# Reading the interface of a minibinder against 7,8-dihydroneopterin aldolase

The starting design is a helical minibinder of 71 residues that sits on its target mainly through helix 2, with help from helices 3 and 4. The target is 7,8-dihydroneopterin aldolase from Bacteria candidate phyla.

Target sequence: MADKLLLEDVRFYGQHGLTKAEQTVGAWFSVDAELALDLGPAALSDDLGAAVDYGAVARRIVEIGTGQRVNLIERLAGLMADALLREFPAQEVRVRVRKLTPPLHGLVGTPAVELVRRRR

Starting design: MSAAALVQAMIAFYREMARVNRRNPFLLEEGERKAAGIAKYWRENPSPEGAPDLYPLVDQEGFEAYLRRNA

A model of the two together, with the target as the first chain:
């Protein structure tokens, strides 16, 4: 099964980072998420109750991204992937977090991490 | 240009971004948040090193164009 719910470019402003300047000034972050789940029932029935609410997924990503301050985007990706796997009926969650204005401007472009979590 | 003057120019650049682009929610918020954050950092860290700490966090191409327009 390869069905996936996809969210692309979910944005929030956060103060994540190691330097005091990053922690004070902040930056935009962009998150992509893929939730592996069976889309067959919603595709057949056209019933909202058979679908995972992608608005709820997006809100959860933003809540996590704005509700705390962390040092590493790896930590942020981990928190999001774990929450989405726990709170939605996905067998697998992939999360990619990008920091849009890094302190290494011009050297690395847009640093990103991608993390995968699977249900046991 | 002094560190203080450079930081004030960064703040002004982002305030102009917010004002000129007020109909674009992303650019409005970017401008307002960046201006406020830079001002807060400078207030809390008023040293010659404040501007070098901040410069990597700004839109350097846009800021340099802003400086040329306001030279």
């Amino acid at each position: 099964m390869a069905d996936k719910l996809l969210l692309e470019d979910v944005r929030f402003y956060g103060q994540h980072g190691l330097t005091k300047a990053e922690q004070t000034v902040g930056a935009w972050f962009s998150v992509d998420a893929e939730l592996a789940l069976d889309l067959g029932p919603a595709a057949l029935s056209d019933d909202l109750g058979a679908a995972v609410d992608y608005g709820a997924v997006a809100r959860r990503i933003v809540e996590i991204g704005t509700g705390q301050r962390v040092n590493l985007i790896e930590r942020l990706a981990g928190l999001m992937a774990d929450a989405l796997l726990r709170e939605f009926p996905a067998q697998e969650v992939r999360v990619r977090v990008r920091k849009l204005t890094p302190p290494l401007h011009g050297l690395v472009g847009t640093p990103a991490v991608e993390l995968v979590r699977r249900r046991r | 240009m002094s560190a203080a003057a450079l930081v004030q120019a960064m703040i002004a650049f982002y305030r102009e971004m917010a004002r000129v682009n007020r109909r674009n929610p992303f650019l409005l918020e970017e401008g307002e948040r960046k201006a406020a954050g830079i001002a807060k950092y400078w207030r809390e860290n008023p040293s010659p090193e404040g501007a070098p700490d901040l410069y990597p966090l700004v839109d350097q191409e846009g800021f340099e164009a802003y400086l040329r327009r306001n030279a």

Along binder helix 2, Phe26, Glu29 and Glu30 gather around target Trp28, while Arg33 and Lys34 lie against target Tyr13. Binder Lys34, Ile38, Lys40 and Tyr41, joined by Leu57 from helix 3, cover the helical stretch of the target from Lys20 to Val25. Binder Pro56 and Gln60 reach a target loop at Pro103 and His105, respectively.

All structures and outcomes here are predictions, and none rests on a measurement. Each variant is made from and compared with the reference, the best design so far. Edits always refer to binder residues.

## 1. Glu29Asp/Lys34Arg/Lys40Leu

Glu29Asp/Lys34Arg/Lys40Leu is predicted to bind far more weakly than the starting design. In the reference, Glu29 meets target Trp28, Lys34 spans target Tyr13 and Val25, and Lys40 rests on target Thr24. Two edits keep their charge but change reach or shape, which may matter in a close fit. The variant cannot be placed reliably, and no single edit can be blamed.

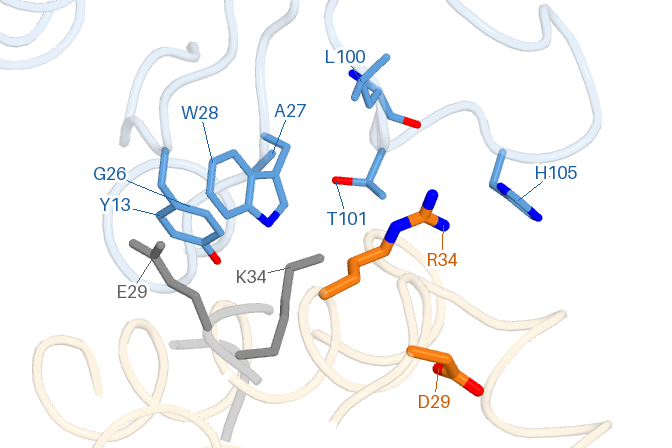
Lys34Arg and Glu29Asp are overlaid on the reference pose near target Tyr13 and Trp28, with old side chains gray, new ones orange and target residues blue. Throughout, dashed lines are the polar contacts of just the one model drawn; the description keeps to bonds found in a majority of the models.

## 2. Lys40Pro/Glu44Gln/Asp53Glu

Computed binding goes down sharply with Lys40Pro/Glu44Gln/Asp53Glu, and no dependable complex emerges. Of the original residues, only Lys40 has a firm contact, with target Thr24. Proline lacks the backbone amide hydrogen that a helix uses, so distortion of helix 2 is a plausible cause, though the other edits may contribute.

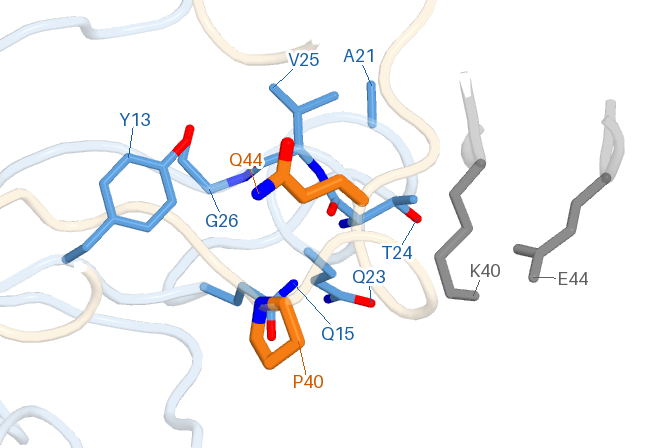
Lys40Pro and Glu44Gln are overlaid on the reference pose near target Ala21, Thr24 and Val25.

## 3. Glu29Lys/Asp53Pro/Gln60Ala

Glu29Lys/Asp53Pro/Gln60Ala underperforms badly in silico. It reverses a charge beside target Trp28, puts proline into helix 3 near target Ala21, and trims the side chain that meets target His105. Any of these could be costly, and the variant's position is too uncertain to reveal new contacts.

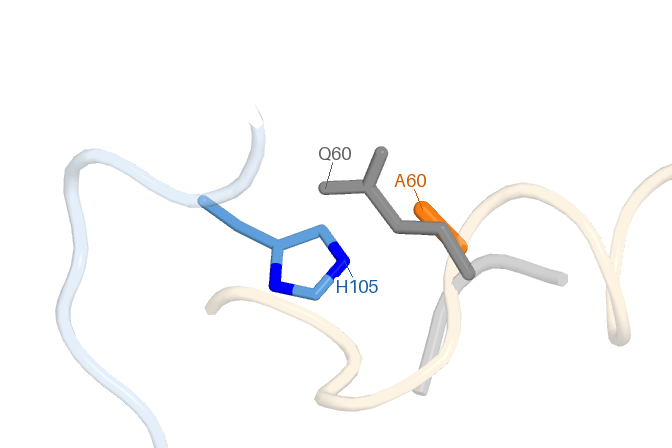
Gln60Ala is overlaid on the reference pose beside target His105.

## 4. Tyr41Ile

Tyr41Ile alone is predicted to bind much more weakly. The tyrosine on helix 2 lies across target Lys20, Ala21 and Thr24, whereas the isoleucine variant finds no convincing fit. A short, branched side chain probably cannot cover the surface that the aromatic ring spans.

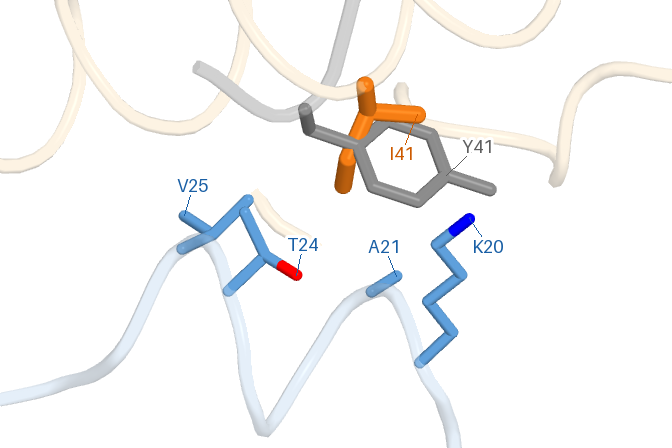
Tyr41Ile is shown with target Lys20, Ala21 and Thr24.

## 5. Leu57Tyr

With Leu57Tyr, computed binding goes down steeply. Leu57 nestles among target Ala21, Glu22, Val25 and Pro103, bridging the target's helix and loop. After the edit, the binder's placement is unresolved. The likely reading is that this space suits a compact hydrophobic group and has too little room for a phenol ring.

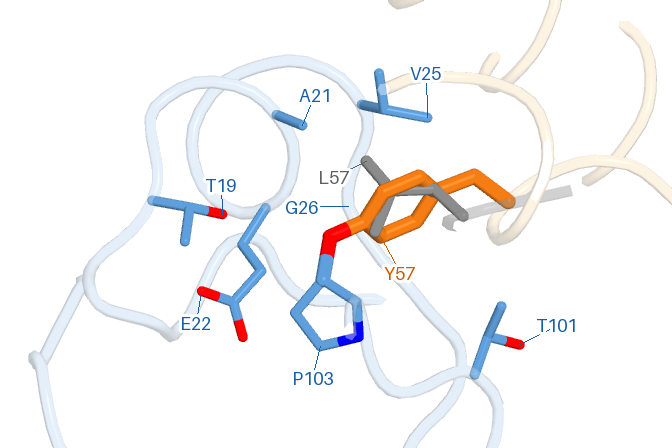
Leu57Tyr appears among target Ala21, Glu22, Val25 and Pro103.

## 6. Glu29Asp/Ile38Val/Asp53Met

Glu29Asp/Ile38Val/Asp53Met underperforms by a wide margin in silico and yields no trustworthy arrangement. The side chains facing target Trp28 and Val25, at binder positions 29 and 38, each lose a carbon, which may loosen the fit. Methionine replaces an aspartate that only grazes target Ala21, and its separate effect is unknown.

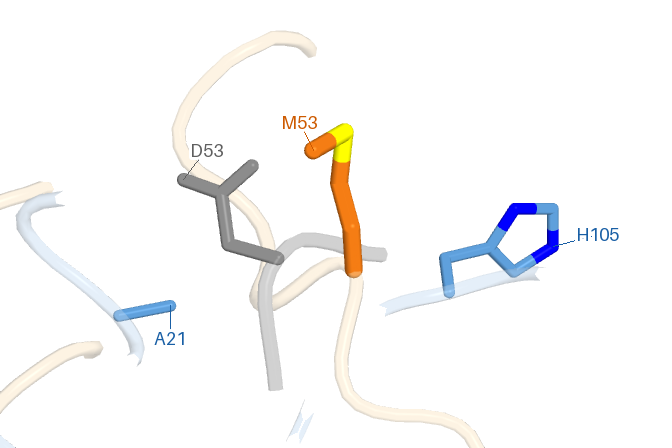
Asp53Met is shown with target Ala21 and His105.

## 7. Gly37Ala/Asn45Asp/Gln60Asn

Gly37Ala/Asn45Asp/Gln60Asn is predicted to bind far more weakly. Gly37 just brushes target Thr24 and Val25, so even a methyl group might crowd them. The other edits add a negative charge near target Lys20 and shorten the reach toward target His105. Without a reliable complex, these effects remain guesses.

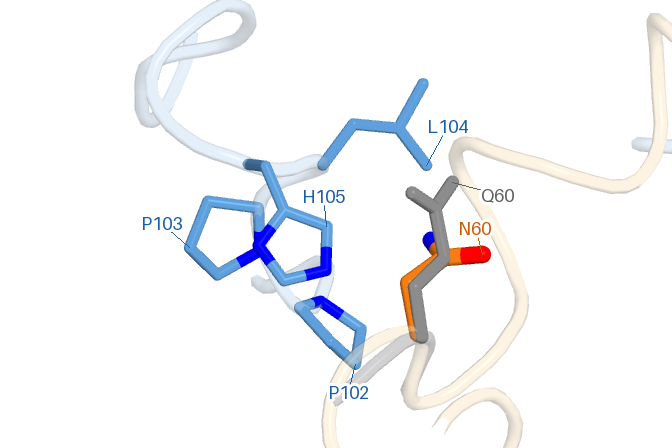
Gln60Asn appears beside target Pro103, Leu104 and His105.

## 8. Pro56Leu

Pro56Leu leaves computed binding about the same and is not kept. The proline in helix 3 touches target Pro103, while the leucine lies against neighbouring target Leu104. One nonpolar contact seems to be traded for another of similar value.

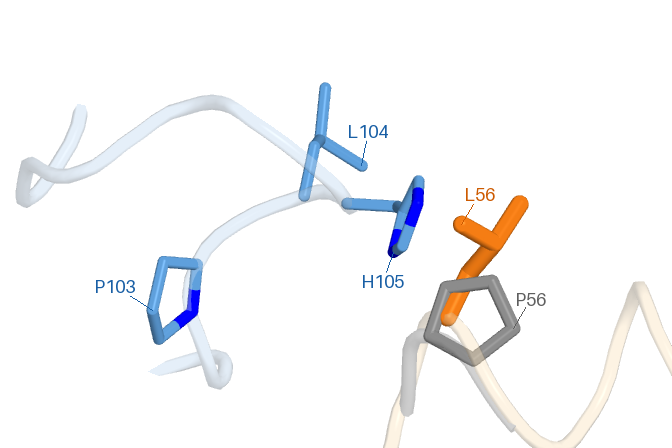
Pro56Leu is shown with target Pro103, Leu104 and His105.

## 9. Ile38Gln/Glu44Gln/Asp53Glu

Computed binding goes down heavily for Ile38Gln/Glu44Gln/Asp53Glu, whose placement is uncertain. Ile38 offers a hydrophobic surface to target Val25, and a polar amide is probably a poor substitute. However, Glu44Gln/Asp53Glu also occurs in variant 2, so that pair cannot be cleared, despite the scant target contact at those positions.

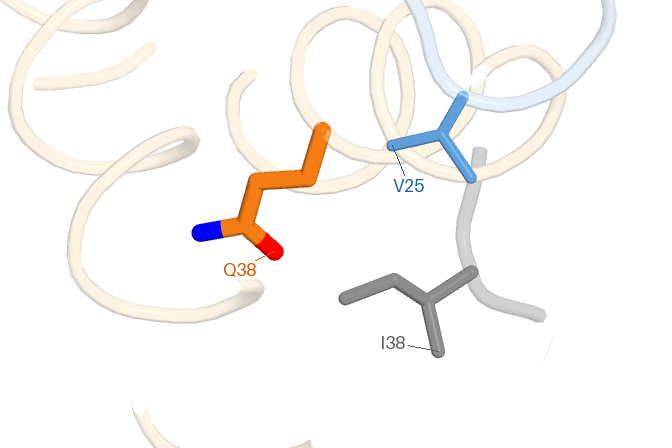
Ile38Gln is overlaid on the reference pose beside target Val25.

## 10. Glu29Met/Lys34Leu/Asn45Asp

Glu29Met/Lys34Leu/Asn45Asp underperforms in silico, so the starting design remains the reference. Hydrophobic residues replace the glutamate against target Trp28 and the lysine across target Tyr13 and Val25, while an acid appears near target Lys20. The new contacts cannot be established. Added hydrophobicity is apparently not enough in this combination.

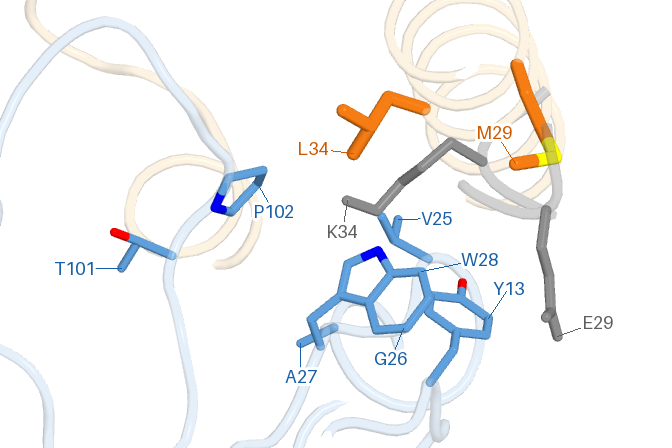
Lys34Leu and Glu29Met are shown with target Tyr13, Val25 and Trp28.

## 11. Glu30Gln/Gly50Ala/Ala71Gln

Glu30Gln/Gly50Ala/Ala71Gln is predicted to bind more tightly and becomes the reference. Glu30 forms a hydrogen bond with target Trp28, whereas the neutral Gln30 rests against that residue. Binder Lys34 also gains a hydrogen bond to the backbone of target Gly26. Positions 50 and 71 have no lasting target contact before or after. Helix 2 may settle better, or Ala50 may steady helix 3, but the credit belongs to the set.

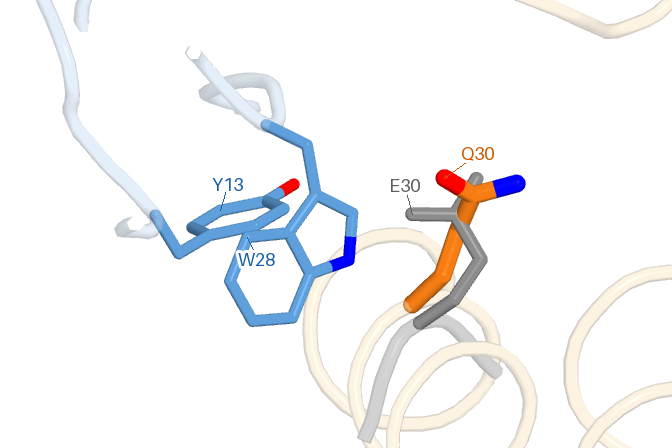
Glu30Gln appears beside target Tyr13 and Trp28.

## 12. Leu27Lys

Leu27Lys outperforms the reference in silico and is carried forward. Neither side chain at this helix 2 position keeps contact with the target, although binder Gln60 gains a hydrogen bond to target His105. Lysine may suit the site better if it faces water, but local contacts do not explain the gain.

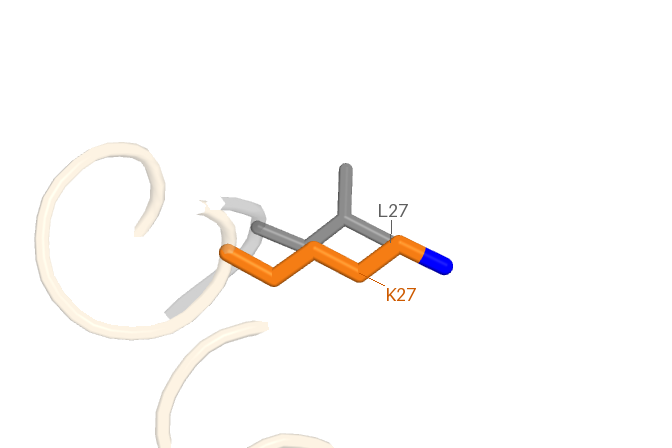
Leu27Lys is shown with no target residue near enough to draw.

## 13. Met17Gln/Lys40Gln/Pro52Asp

Computed binding goes up with Met17Gln/Lys40Gln/Pro52Asp, and all three edits enter the reference. Gln40 preserves the lysine's contact with target Thr24 without the positive charge. Position 17 in helix 1 and position 52 in helix 3 become more polar and stay off the interface. Altered charge or folding could be responsible, but the contacts offer no clear explanation.

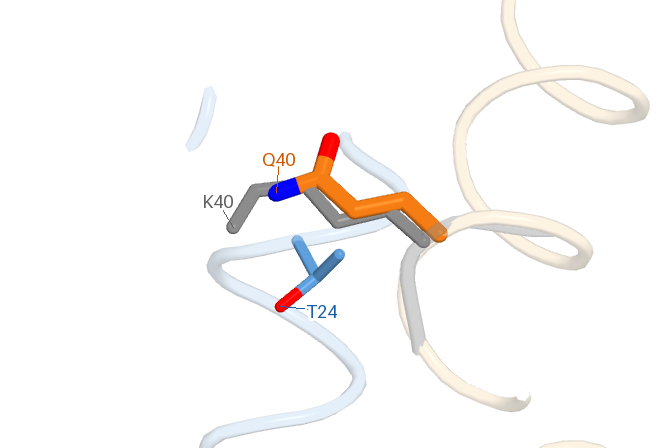
Lys40Gln is shown beside target Thr24.

## 14. Gln40Met/Tyr41Trp/Leu57Arg

Gln40Met/Tyr41Trp/Leu57Arg is predicted to bind much more weakly, with no settled orientation. Methionine removes the amide by target Thr24, and tryptophan enlarges the ring over target Lys20, Ala21 and Thr24. Arginine brings length and charge to the site formed by target Ala21, Glu22 and Val25. Crowding there would agree with Leu57Tyr, though this variant does not isolate it.

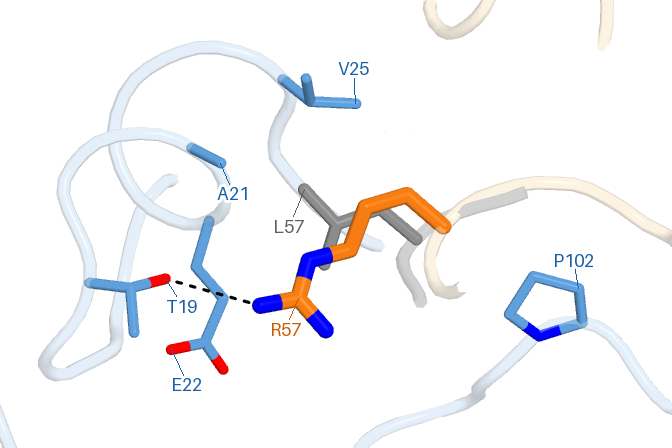
Leu57Arg appears among target Ala21, Glu22 and Val25.

## 15. Gln30Ile

The single edit Gln30Ile underperforms severely in silico. Isoleucine still lies against target Trp28, as glutamine does, but binder Lys34 loses its contact with target Val25. Branching close to the backbone may shift helix 2 enough to disturb the next turn. An edit can preserve its own contact while costing a neighbour's.

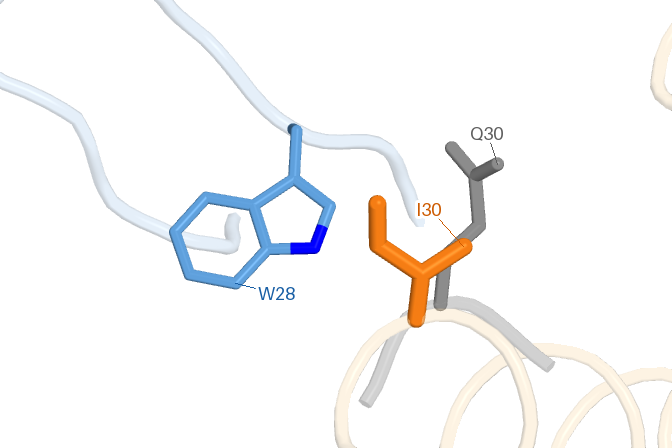
Gln30Ile is shown beside target Trp28.

## 16. Glu64Arg

Computed binding is essentially unchanged by Glu64Arg, and the reference stands. Glu64 on helix 4 only skims target His105, and arginine makes no persistent contact. Tolerance of a charge reversal suggests that this peripheral position contributes little.

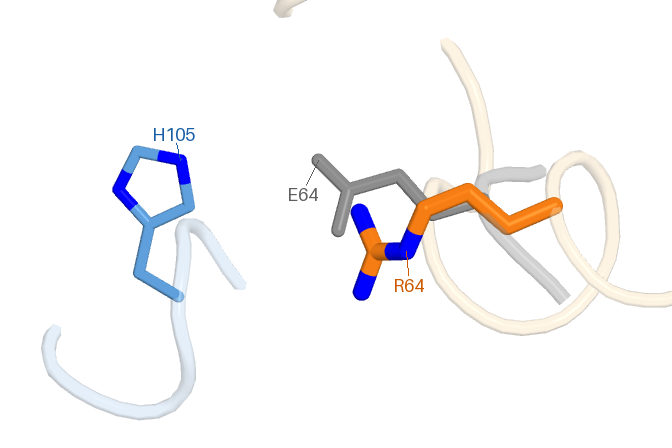
Glu64Arg is shown with target His105.

## 17. Gln30His/Gly31Ala/Pro56Glu

With Gln30His/Gly31Ala/Pro56Glu, computed binding goes down sharply. The contacts change too little to explain it: position 30 still meets target Trp28, position 31 stays off the target, and position 56 still grazes target Leu104. Together with Gln30Ile, the result suggests that position 30 prefers a flexible side chain like glutamine, but Ala31 or Glu56 could also be responsible.

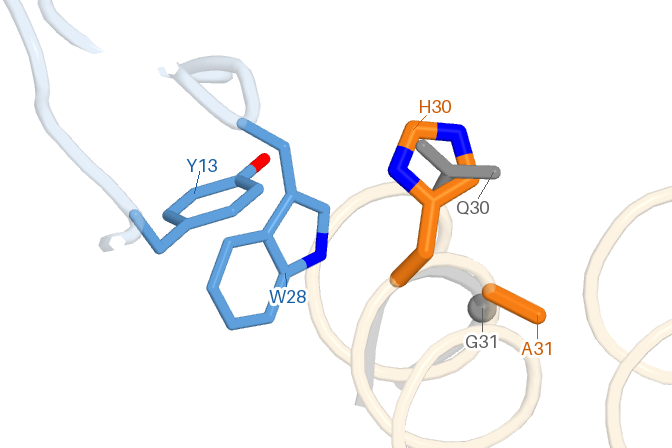
Gln30His and Gly31Ala appear near target Tyr13 and Trp28.

## 18. Phe26Met/Tyr41Asn/Leu54Tyr

Phe26Met/Tyr41Asn/Leu54Tyr is predicted to bind far more weakly and cannot be positioned with confidence. In the reference, Phe26 sits against target Arg11, Trp28 and Leu100, and its backbone forms a hydrogen bond with that tryptophan. The edits remove both this ring and the one covering target Lys20, Ala21 and Thr24, while adding bulk near target Ala21 and Val25. Losing Tyr41 could suffice, judging from variant 4, so the cost of Phe26Met is unknown.

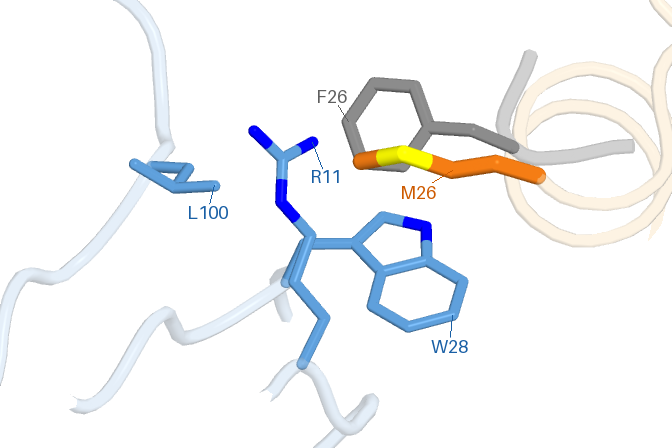
Phe26Met is shown with target Arg11, Trp28 and Leu100.

## 19. Glu32Arg/Pro56Leu/Glu64Leu

Glu32Arg/Pro56Leu/Glu64Leu performs about as well as the reference in silico and is not adopted. Position 32 on helix 2 remains out of steady contact, Leu56 brushes target Leu104 as proline does, and Leu64 gives up a faint touch on target His105. This agrees with the tolerance seen in variants 8 and 16.

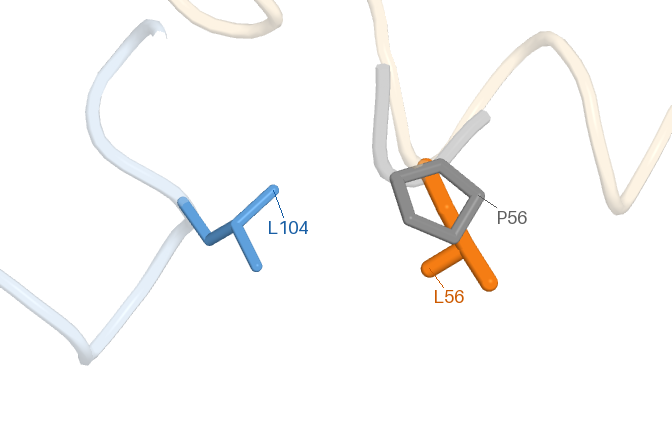
Pro56Leu appears beside target Leu104.

## The best design and what the target wants

The best design is variant 13, which is predicted to bind far more tightly than the start and has a confidently modelled interface. It carries Met17Gln/Leu27Lys/Glu30Gln/Lys40Gln/Gly50Ala/Pro52Asp/Ala71Gln.

Final design: MSAAALVQAMIAFYREQARVNRRNPFKLEQGERKAAGIAQYWRENPSPEAADDLYPLVDQEGFEAYLRRNQ

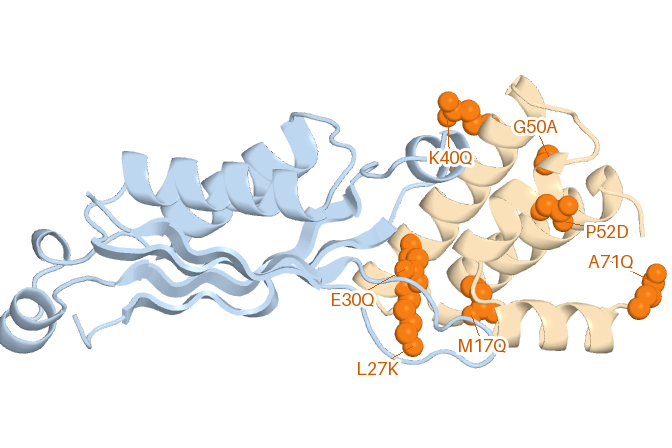
The final complex shows the target in pale blue and the binder in pale orange, with side chains that differ from the start as orange spheres.

The predictions favor a closely fitted cover over the target helix. Binder Tyr41 supplies an aromatic ring across target Lys20, Ala21 and Thr24, and binder Leu57 a compact aliphatic group against target Ala21, Glu22 and Val25. Single edits support both choices. Hydrophobic Ile38 against target Val25, polar Gln40 against target Thr24, and Asn45, which in the final design forms a hydrogen bond with target Lys20, complete the patch, though these are tested only in combinations.

Around target Trp28, the favored binder has aromatic Phe26 and flexible, polar Glu29 and Gln30. Long side chains continue the interface: Arg33 meets target Tyr13, and Lys34 lies on target Val25 while donating a hydrogen bond to the backbone of target Gly26. Binder Gln60 reaches the target loop, where it ends up against Leu104.

The predictions argue against isoleucine at binder position 30 or 41 and a bulky residue at 57. Less directly, they discourage new prolines within the contacting helices and a smaller or polar residue at 38. Leucine at 56 and the replacements tried at 64 make little difference. Overall, they favor keeping the central hydrophobic contacts intact, with gentle polar edits at the interface and further changes away from it.